Side-chain swaps in a minibinder against phosphoribosyl-AMP cyclohydrolase

The target is phosphoribosyl-AMP cyclohydrolase from Thermodesulfobacteriaceae, an enzyme of histidine biosynthesis.

Target sequence: MTYSPNFEKGNGLVPAIIQDYQTGKILMLGFLNKLAWEKTLETGLVHFYSRTRDKLWLKGETSGHYLVLKEIYVDCDEDTLLFKVEPKGPVCHEGYMSCFYRKLENGKLKIVEKKLYHPEEVYGKA

The starting binder has 88 residues: QTAAELAERLRYLMALARRLGVRSGQVEGAIDVTPRELLAEYDRLMARREANGGRLSPEDREELREVYNRFKVYVAIYEHALRRAAAQ

The site combines a helix carrying Lys39 to Thr43, strands carrying His47, Lys55 and Leu58, and loops carrying Gly44, Leu45 and Glu61 to Tyr66. The binder meets it with a loop and its third helix. All structures and binding effects here come from prediction, and none from a bench experiment. Each step alters the template, meaning the best design so far, and is judged against it.

Step 1 is V73G, and the sequence containing it is predicted to bind more loosely. Val73, on the binder's third helix, rests against target Leu58 and Tyr66. With glycine there, the model cannot place the binder reliably, probably because the swap empties a hydrophobic space.

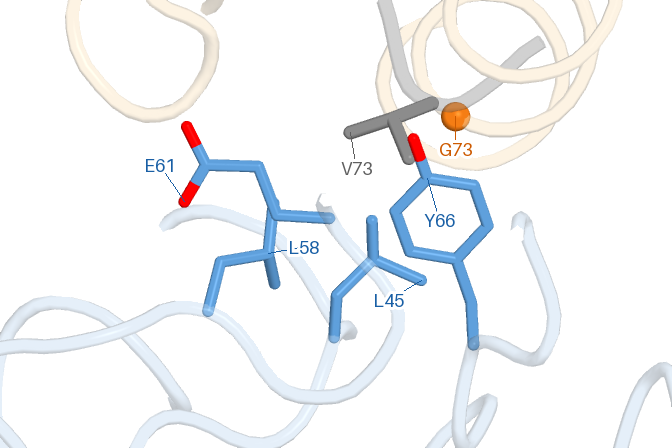
V73G near target Leu45, Leu58 and Tyr66, with the old side chain gray, the new one orange and target residues blue. Dashes in these pictures mark polar contacts in a single prediction; the text goes by what most predictions agree on, which may be fewer bonds.

Step 2 is I31M + E41Q. With these in place, the binder is predicted to roughly match the template. In the binder loop, Met31 lies against target Leu58 and Glu61 as isoleucine did, while position 41 in the second helix stays clear of the target. Neither swap is kept.

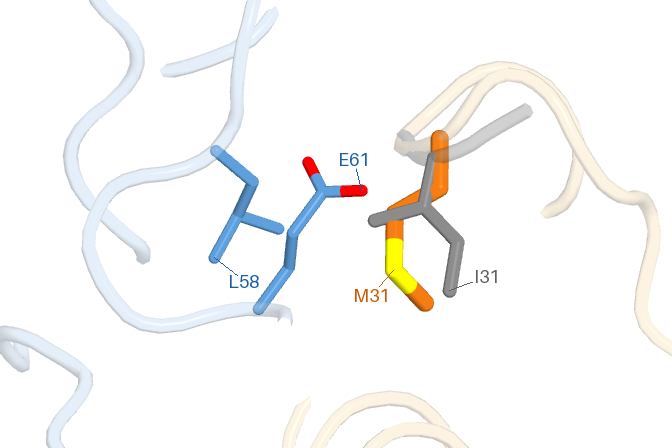
I31M beside target Leu58 and Glu61.

Step 3 installs A30H + V73Y, giving what is expected to be a far inferior binder. Ala30 had a backbone hydrogen bond to target His47, but the variant has no dependable docking position. Both new side chains are bulky rings, and either could crowd the interface.

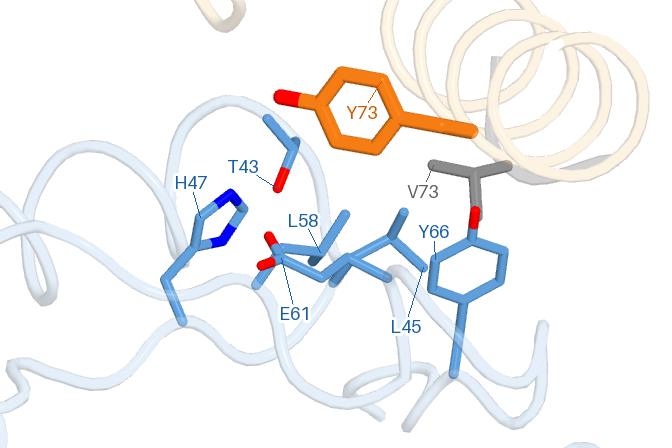
V73Y among target Leu45, His47, Leu58 and Tyr66.

Step 4, G29Q + V73R + H80Q, appears in the model to impair binding severely, and placement is again uncertain. Binder Gly29 had grazed target Lys39 and Leu56, and His80 had leaned on Thr43 and Gly44. A charge in valine's hydrophobic spot is a plausible culprit, though the swaps cannot be separated.

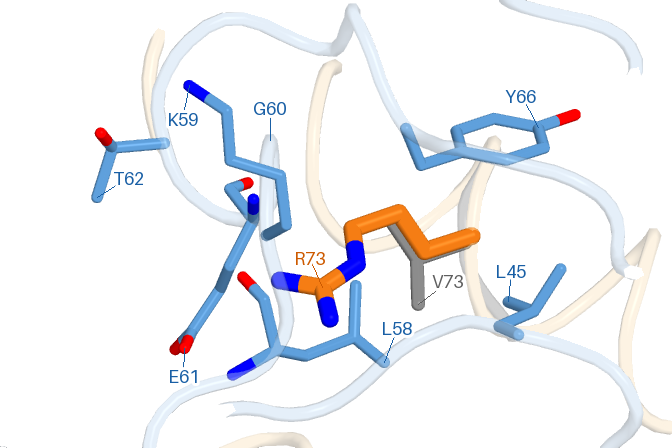
V73R laid onto the earlier design's pose, near target Leu58, Glu61 and Tyr66.

Step 5 is D32E + A81L, and the computed forecast is much stronger binding. Glu32 keeps aspartate's salt bridge to target Lys55, with a longer reach. Leu81 brushes target Glu42, which alanine did not, and binder Arg65 now meets target Val122. These modest changes hardly explain so large a gain, and neither swap can claim it alone. The pair becomes the template.

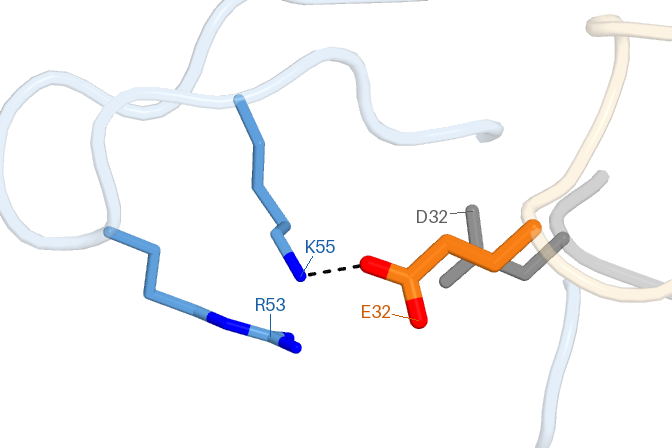
D32E beside target Arg53 and Lys55.

Step 6 is A30F, and this sequence is predicted to bind far more loosely. The ring settles against target Lys39, Glu42 and Thr43, but the backbone bond to His47 disappears. Binder Glu32 gains a backbone bond to target Glu61, while Arg65 leaves Val122. I infer that a large side chain pushes the loop out of its preferred seat.

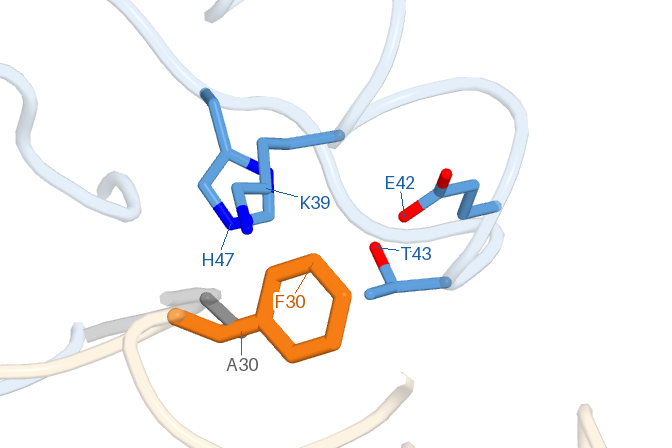
A30F among target Lys39, Glu42, Thr43 and His47.

Step 7 returns to V73G, and with it in place the binder is expected to fall far below the current template. Glycine only skims target Leu45 and Tyr66. Binder Asn69 and Lys72 find hydrogen bonds to target Tyr66 and Gly64, but Ala30 loses His47, Ala76 loses Tyr66 and Arg65 loses Val122. The interface seems to shift around an unfilled space.

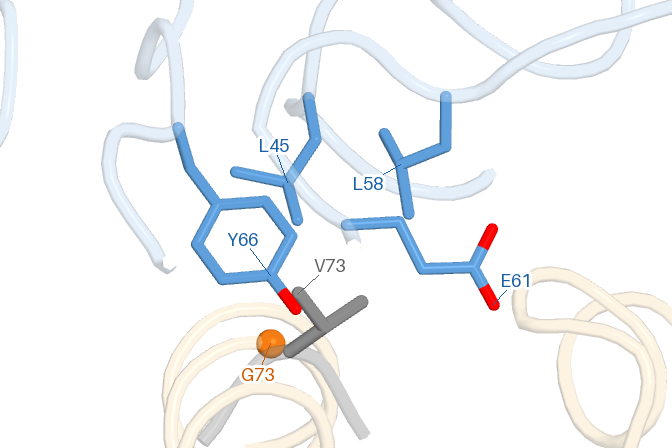
V73G near target Leu45, Leu58, Glu61 and Tyr66.

Step 8 installs I77R, which is predicted to make a much poorer binder. Ile77, on the third helix, sits against target Thr43 and Leu45, whereas the arginine variant finds no convincing placement. A long, charged side chain probably fits this largely nonpolar patch badly.

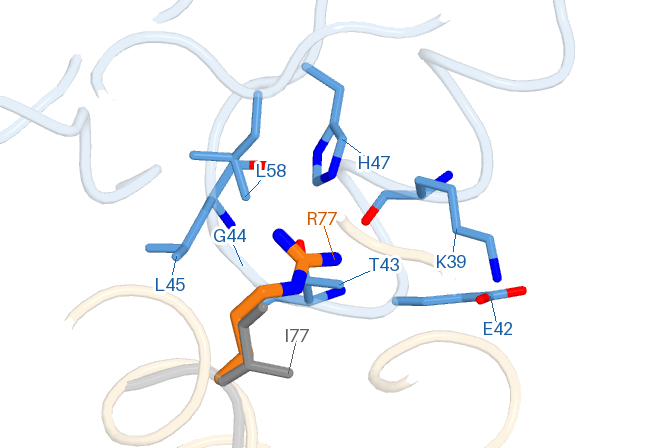
I77R laid onto the earlier design's pose, near target Thr43, Gly44 and Leu45.

Step 9, R61F + N69G, appears by prediction to harm binding greatly. Binder position 61 makes no lasting contact before or after. Asn69 had hydrogen-bonded to the backbone of target Thr62 and Ser63, and glycine merely grazes that loop. New contacts from binder Lys72 to target Gly64 and Val73 to Glu61 do not compensate. Losing the amide is the likelier cause.

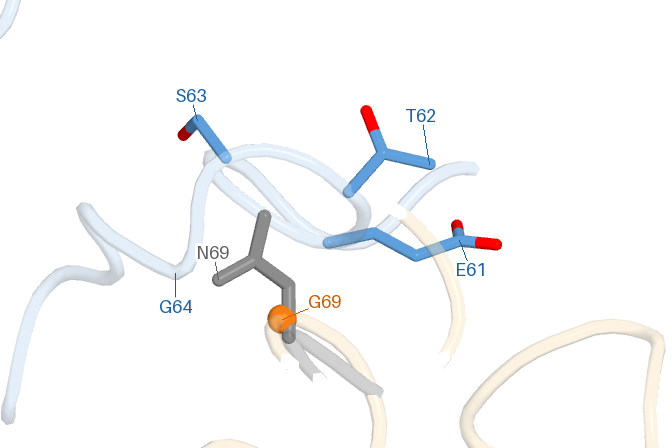
N69G beside target Glu61, Thr62, Ser63 and Gly64.

Step 10 is E32M + R61G, which I expect from the model to weaken binding. Uncharged Met32 cannot keep the salt bridge to target Lys55, and binder Arg65 again leaves target Val122. Position 61 stays off the target, though glycine might loosen its helix.

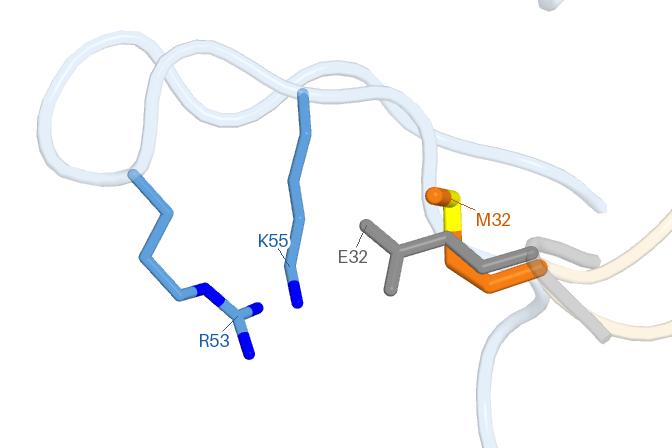
E32M near target Arg53 and Lys55.

Step 11 is E28G + N69D, a sequence predicted to bind far more loosely, with no trustworthy docked structure. Binder Glu28 had a backbone bond to target Lys39, and glycine may make that loop floppier. Asp69 lacks asparagine's side-chain hydrogen-bond donor and brings negative charge near target Glu61. Either swap could be responsible.

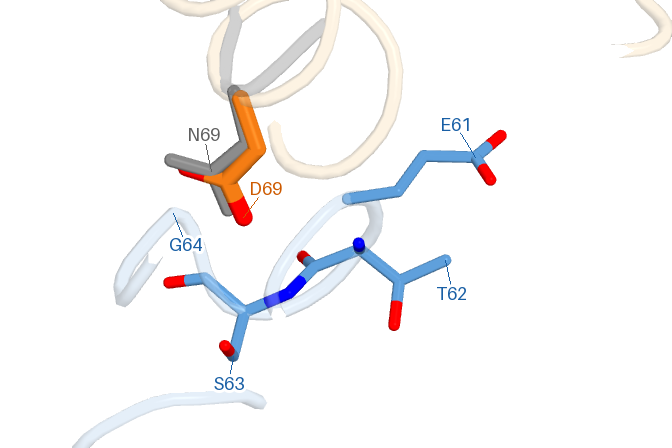
N69D laid onto the earlier design's pose, beside target Glu61 to Gly64.

With A76R in place at step 12, the binder is computed to underperform the template badly. Ala76, on the third helix, fits against target Tyr66, and arginine leaves the placement uncertain. The helix probably runs too close to the target here for a large side chain.

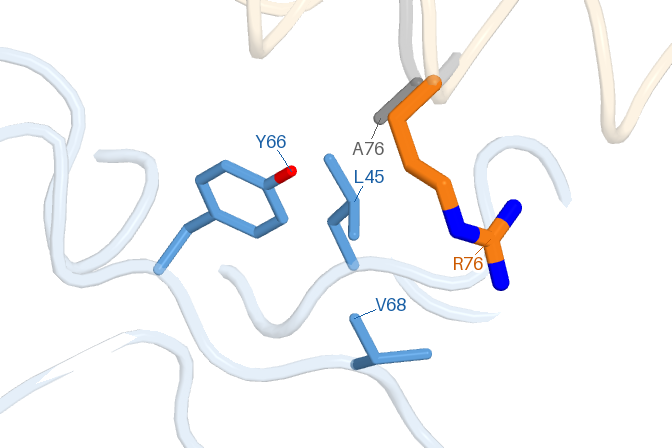
A76R near target Leu45, Tyr66 and Val68.

Step 13 installs R61L, giving a predicted near-equivalent binder. Neither residue holds a contact with the target, and the swap is not kept. This tolerance suggests that losing Arg61 was not the main problem in steps 9 and 10.

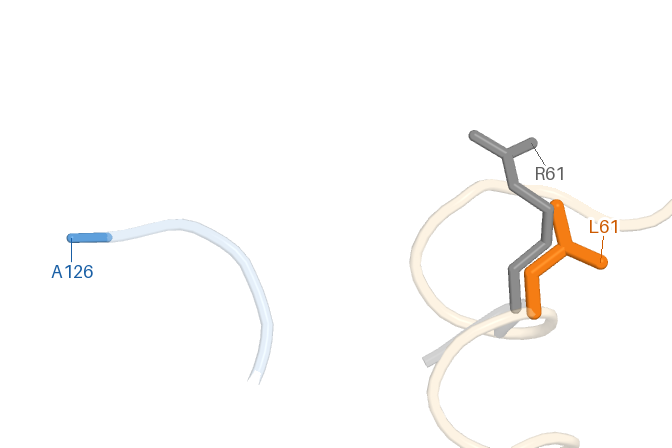
R61L with target Ala126.

Step 14, E66L, appears to improve predicted binding. Glutamate at this third-helix position had no stable partner, while leucine rests against target Thr62. It plausibly adds nonpolar contact and removes a negative charge near an acidic loop. Leu66 joins the template.

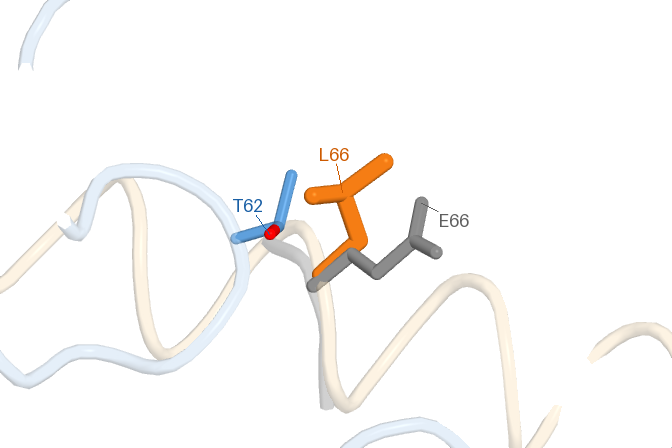
E66L beside target Thr62.

Step 15 is I31M alone, and the forecast is weaker binding. Methionine still touches target Leu58 and Glu61. Binder Gly25 gains a backbone bond to target Lys39, but Arg70 no longer lies against Glu61. On this template, the more flexible side chain may disturb its neighbors without filling anything new.

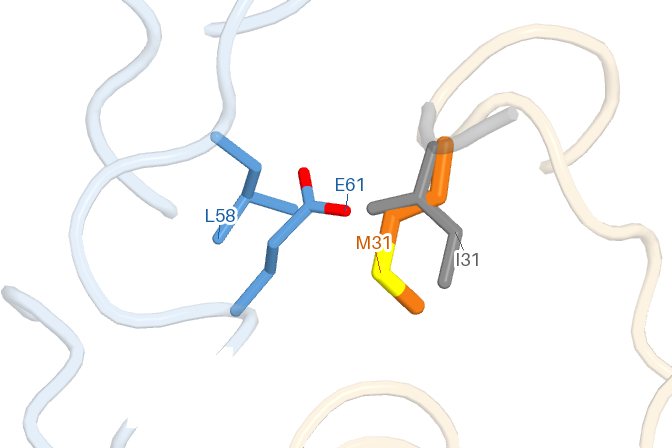
I31M against target Leu58 and Glu61.

Step 16 is Q26Y + E28Q, and this sequence is modelled to bind more loosely. Binder Gln26 had only skimmed target Glu42 and Thr43. Tyr26 lies against Glu42 and takes over backbone bonding to Lys39, while Gln28 lets go of the target. The exchange seems unfavorable, perhaps because an acid near that lysine is lost.

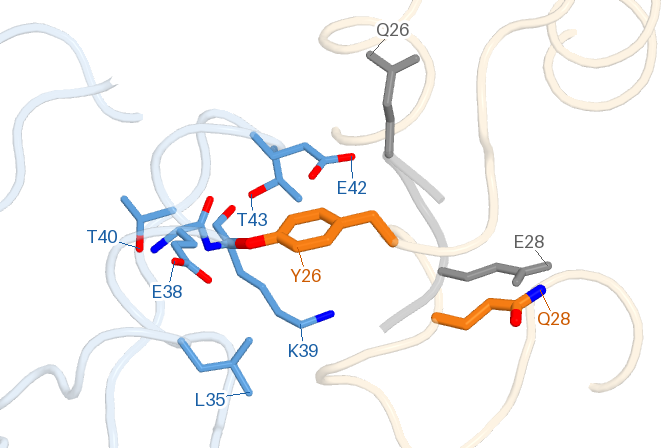
Q26Y + E28Q near target Lys39, Glu42 and Thr43.

With I31M + D43E + V73G in place at step 17, the binder is predicted to outperform the template. Met31 now reaches target Tyr66 as well as Leu58 and Glu61, while Gly73 just brushes Leu45 and Tyr66. Binder Glu32 and Asn69 gain backbone bonds to target Glu61 and Tyr66, binder Glu62 meets target Gly124, and Ala76 loses Tyr66. I31M and V73G each fared poorly alone, so methionine plausibly fills the room that valine vacates. Binder position 43, in the second helix, stays off the target, but a contribution from it cannot be excluded. All these swaps enter the template.

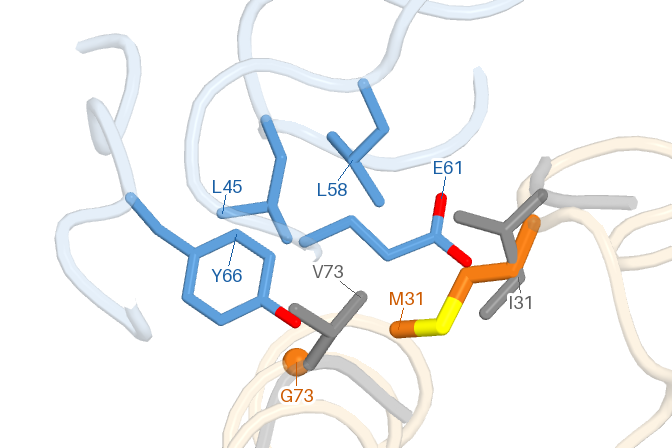
I31M + V73G among target Leu45, Leu58, Glu61 and Tyr66.

Step 18 installs M31R + I77L, which is expected to yield a far inferior binder, and no reliable placement emerges. Arg31 brings charge to the hydrophobic space by target Leu58 and Tyr66, and Leu77 changes the shape presented to Thr43 and Leu45. I suspect the arginine more, but neither is isolated.

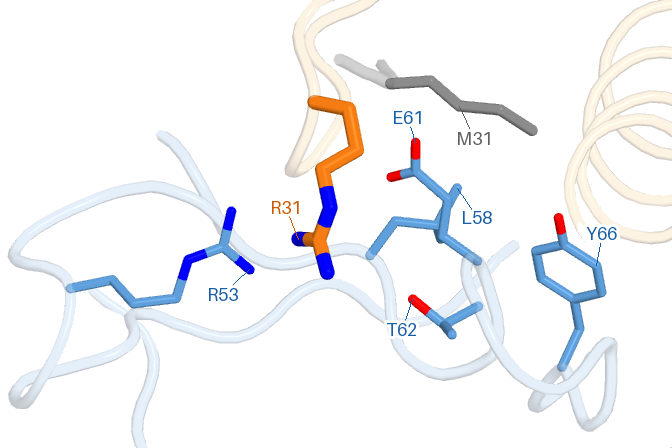
M31R laid onto the earlier design's pose, near target Leu58, Glu61 and Tyr66.

Step 19, Q26H + A30V + I77V, appears in the model to impair binding severely. His26 gains a backbone bond to target Lys39 and closer contact with Glu42, and Val77 retains Thr43 and Leu45. Val30, however, loses the bond to His47. Binder Val27 and His80 gain contacts with target Thr43 and Leu41, but Glu28, Glu62 and Arg84 lose theirs with Lys39, Gly124 and Glu42. The result echoes A30F, although the other swaps may share the blame.

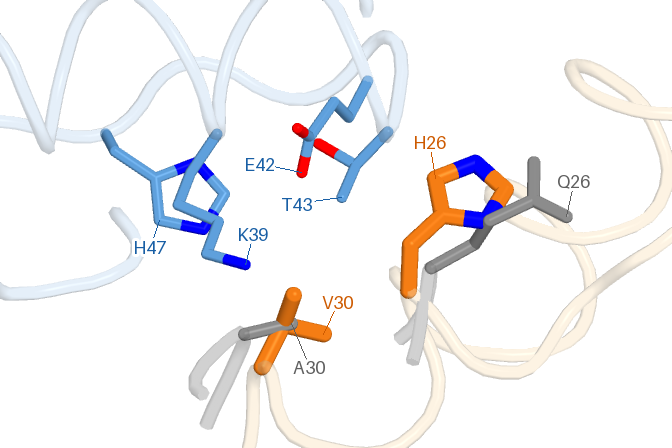
A30V + Q26H near target Lys39, Glu42, Thr43 and His47.

The best design is that of step 17, carrying I31M + D32E + D43E + E66L + V73G + A81L. Its interface is confidently modelled, and it is predicted to bind far better than the start.

Final sequence: QTAAELAERLRYLMALARRLGVRSGQVEGAMEVTPRELLAEYERLMARREANGGRLSPEDREELRLVYNRFKGYVAIYEHLLRRAAAQ

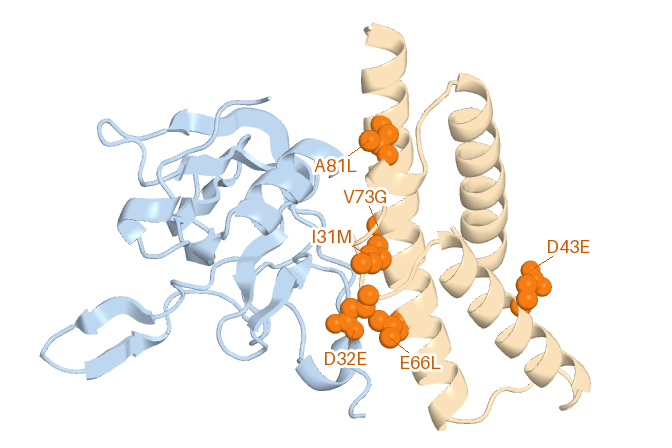
The final complex, with the target pale blue, the binder pale orange and side chains that differ from the start as orange spheres.

The predictions favor a binder that covers target Leu58 and Tyr66 with closely fitted nonpolar side chains. Positions 31 and 73 are best chosen together: isoleucine with valine works, and methionine with glycine does better, at least alongside D43E. Small Ala76 and branched Ile77 suit target Leu45 and Thr43, and Leu66 suits Thr62.

Around that core, the model favors Ala30 and Glu28 for backbone bonds to target His47 and Lys39, an acid at 32 for Lys55, and the Asn69 amide for the Thr62 loop. The final design also pairs binder Arg70 with target Glu61, and His80 and Arg84 with the backbone around Glu42, though none of these is tested alone. The predictions discourage bulk at 30, arginine at 31, 73, 76 or 77, and a gap at 73 that no neighbor fills.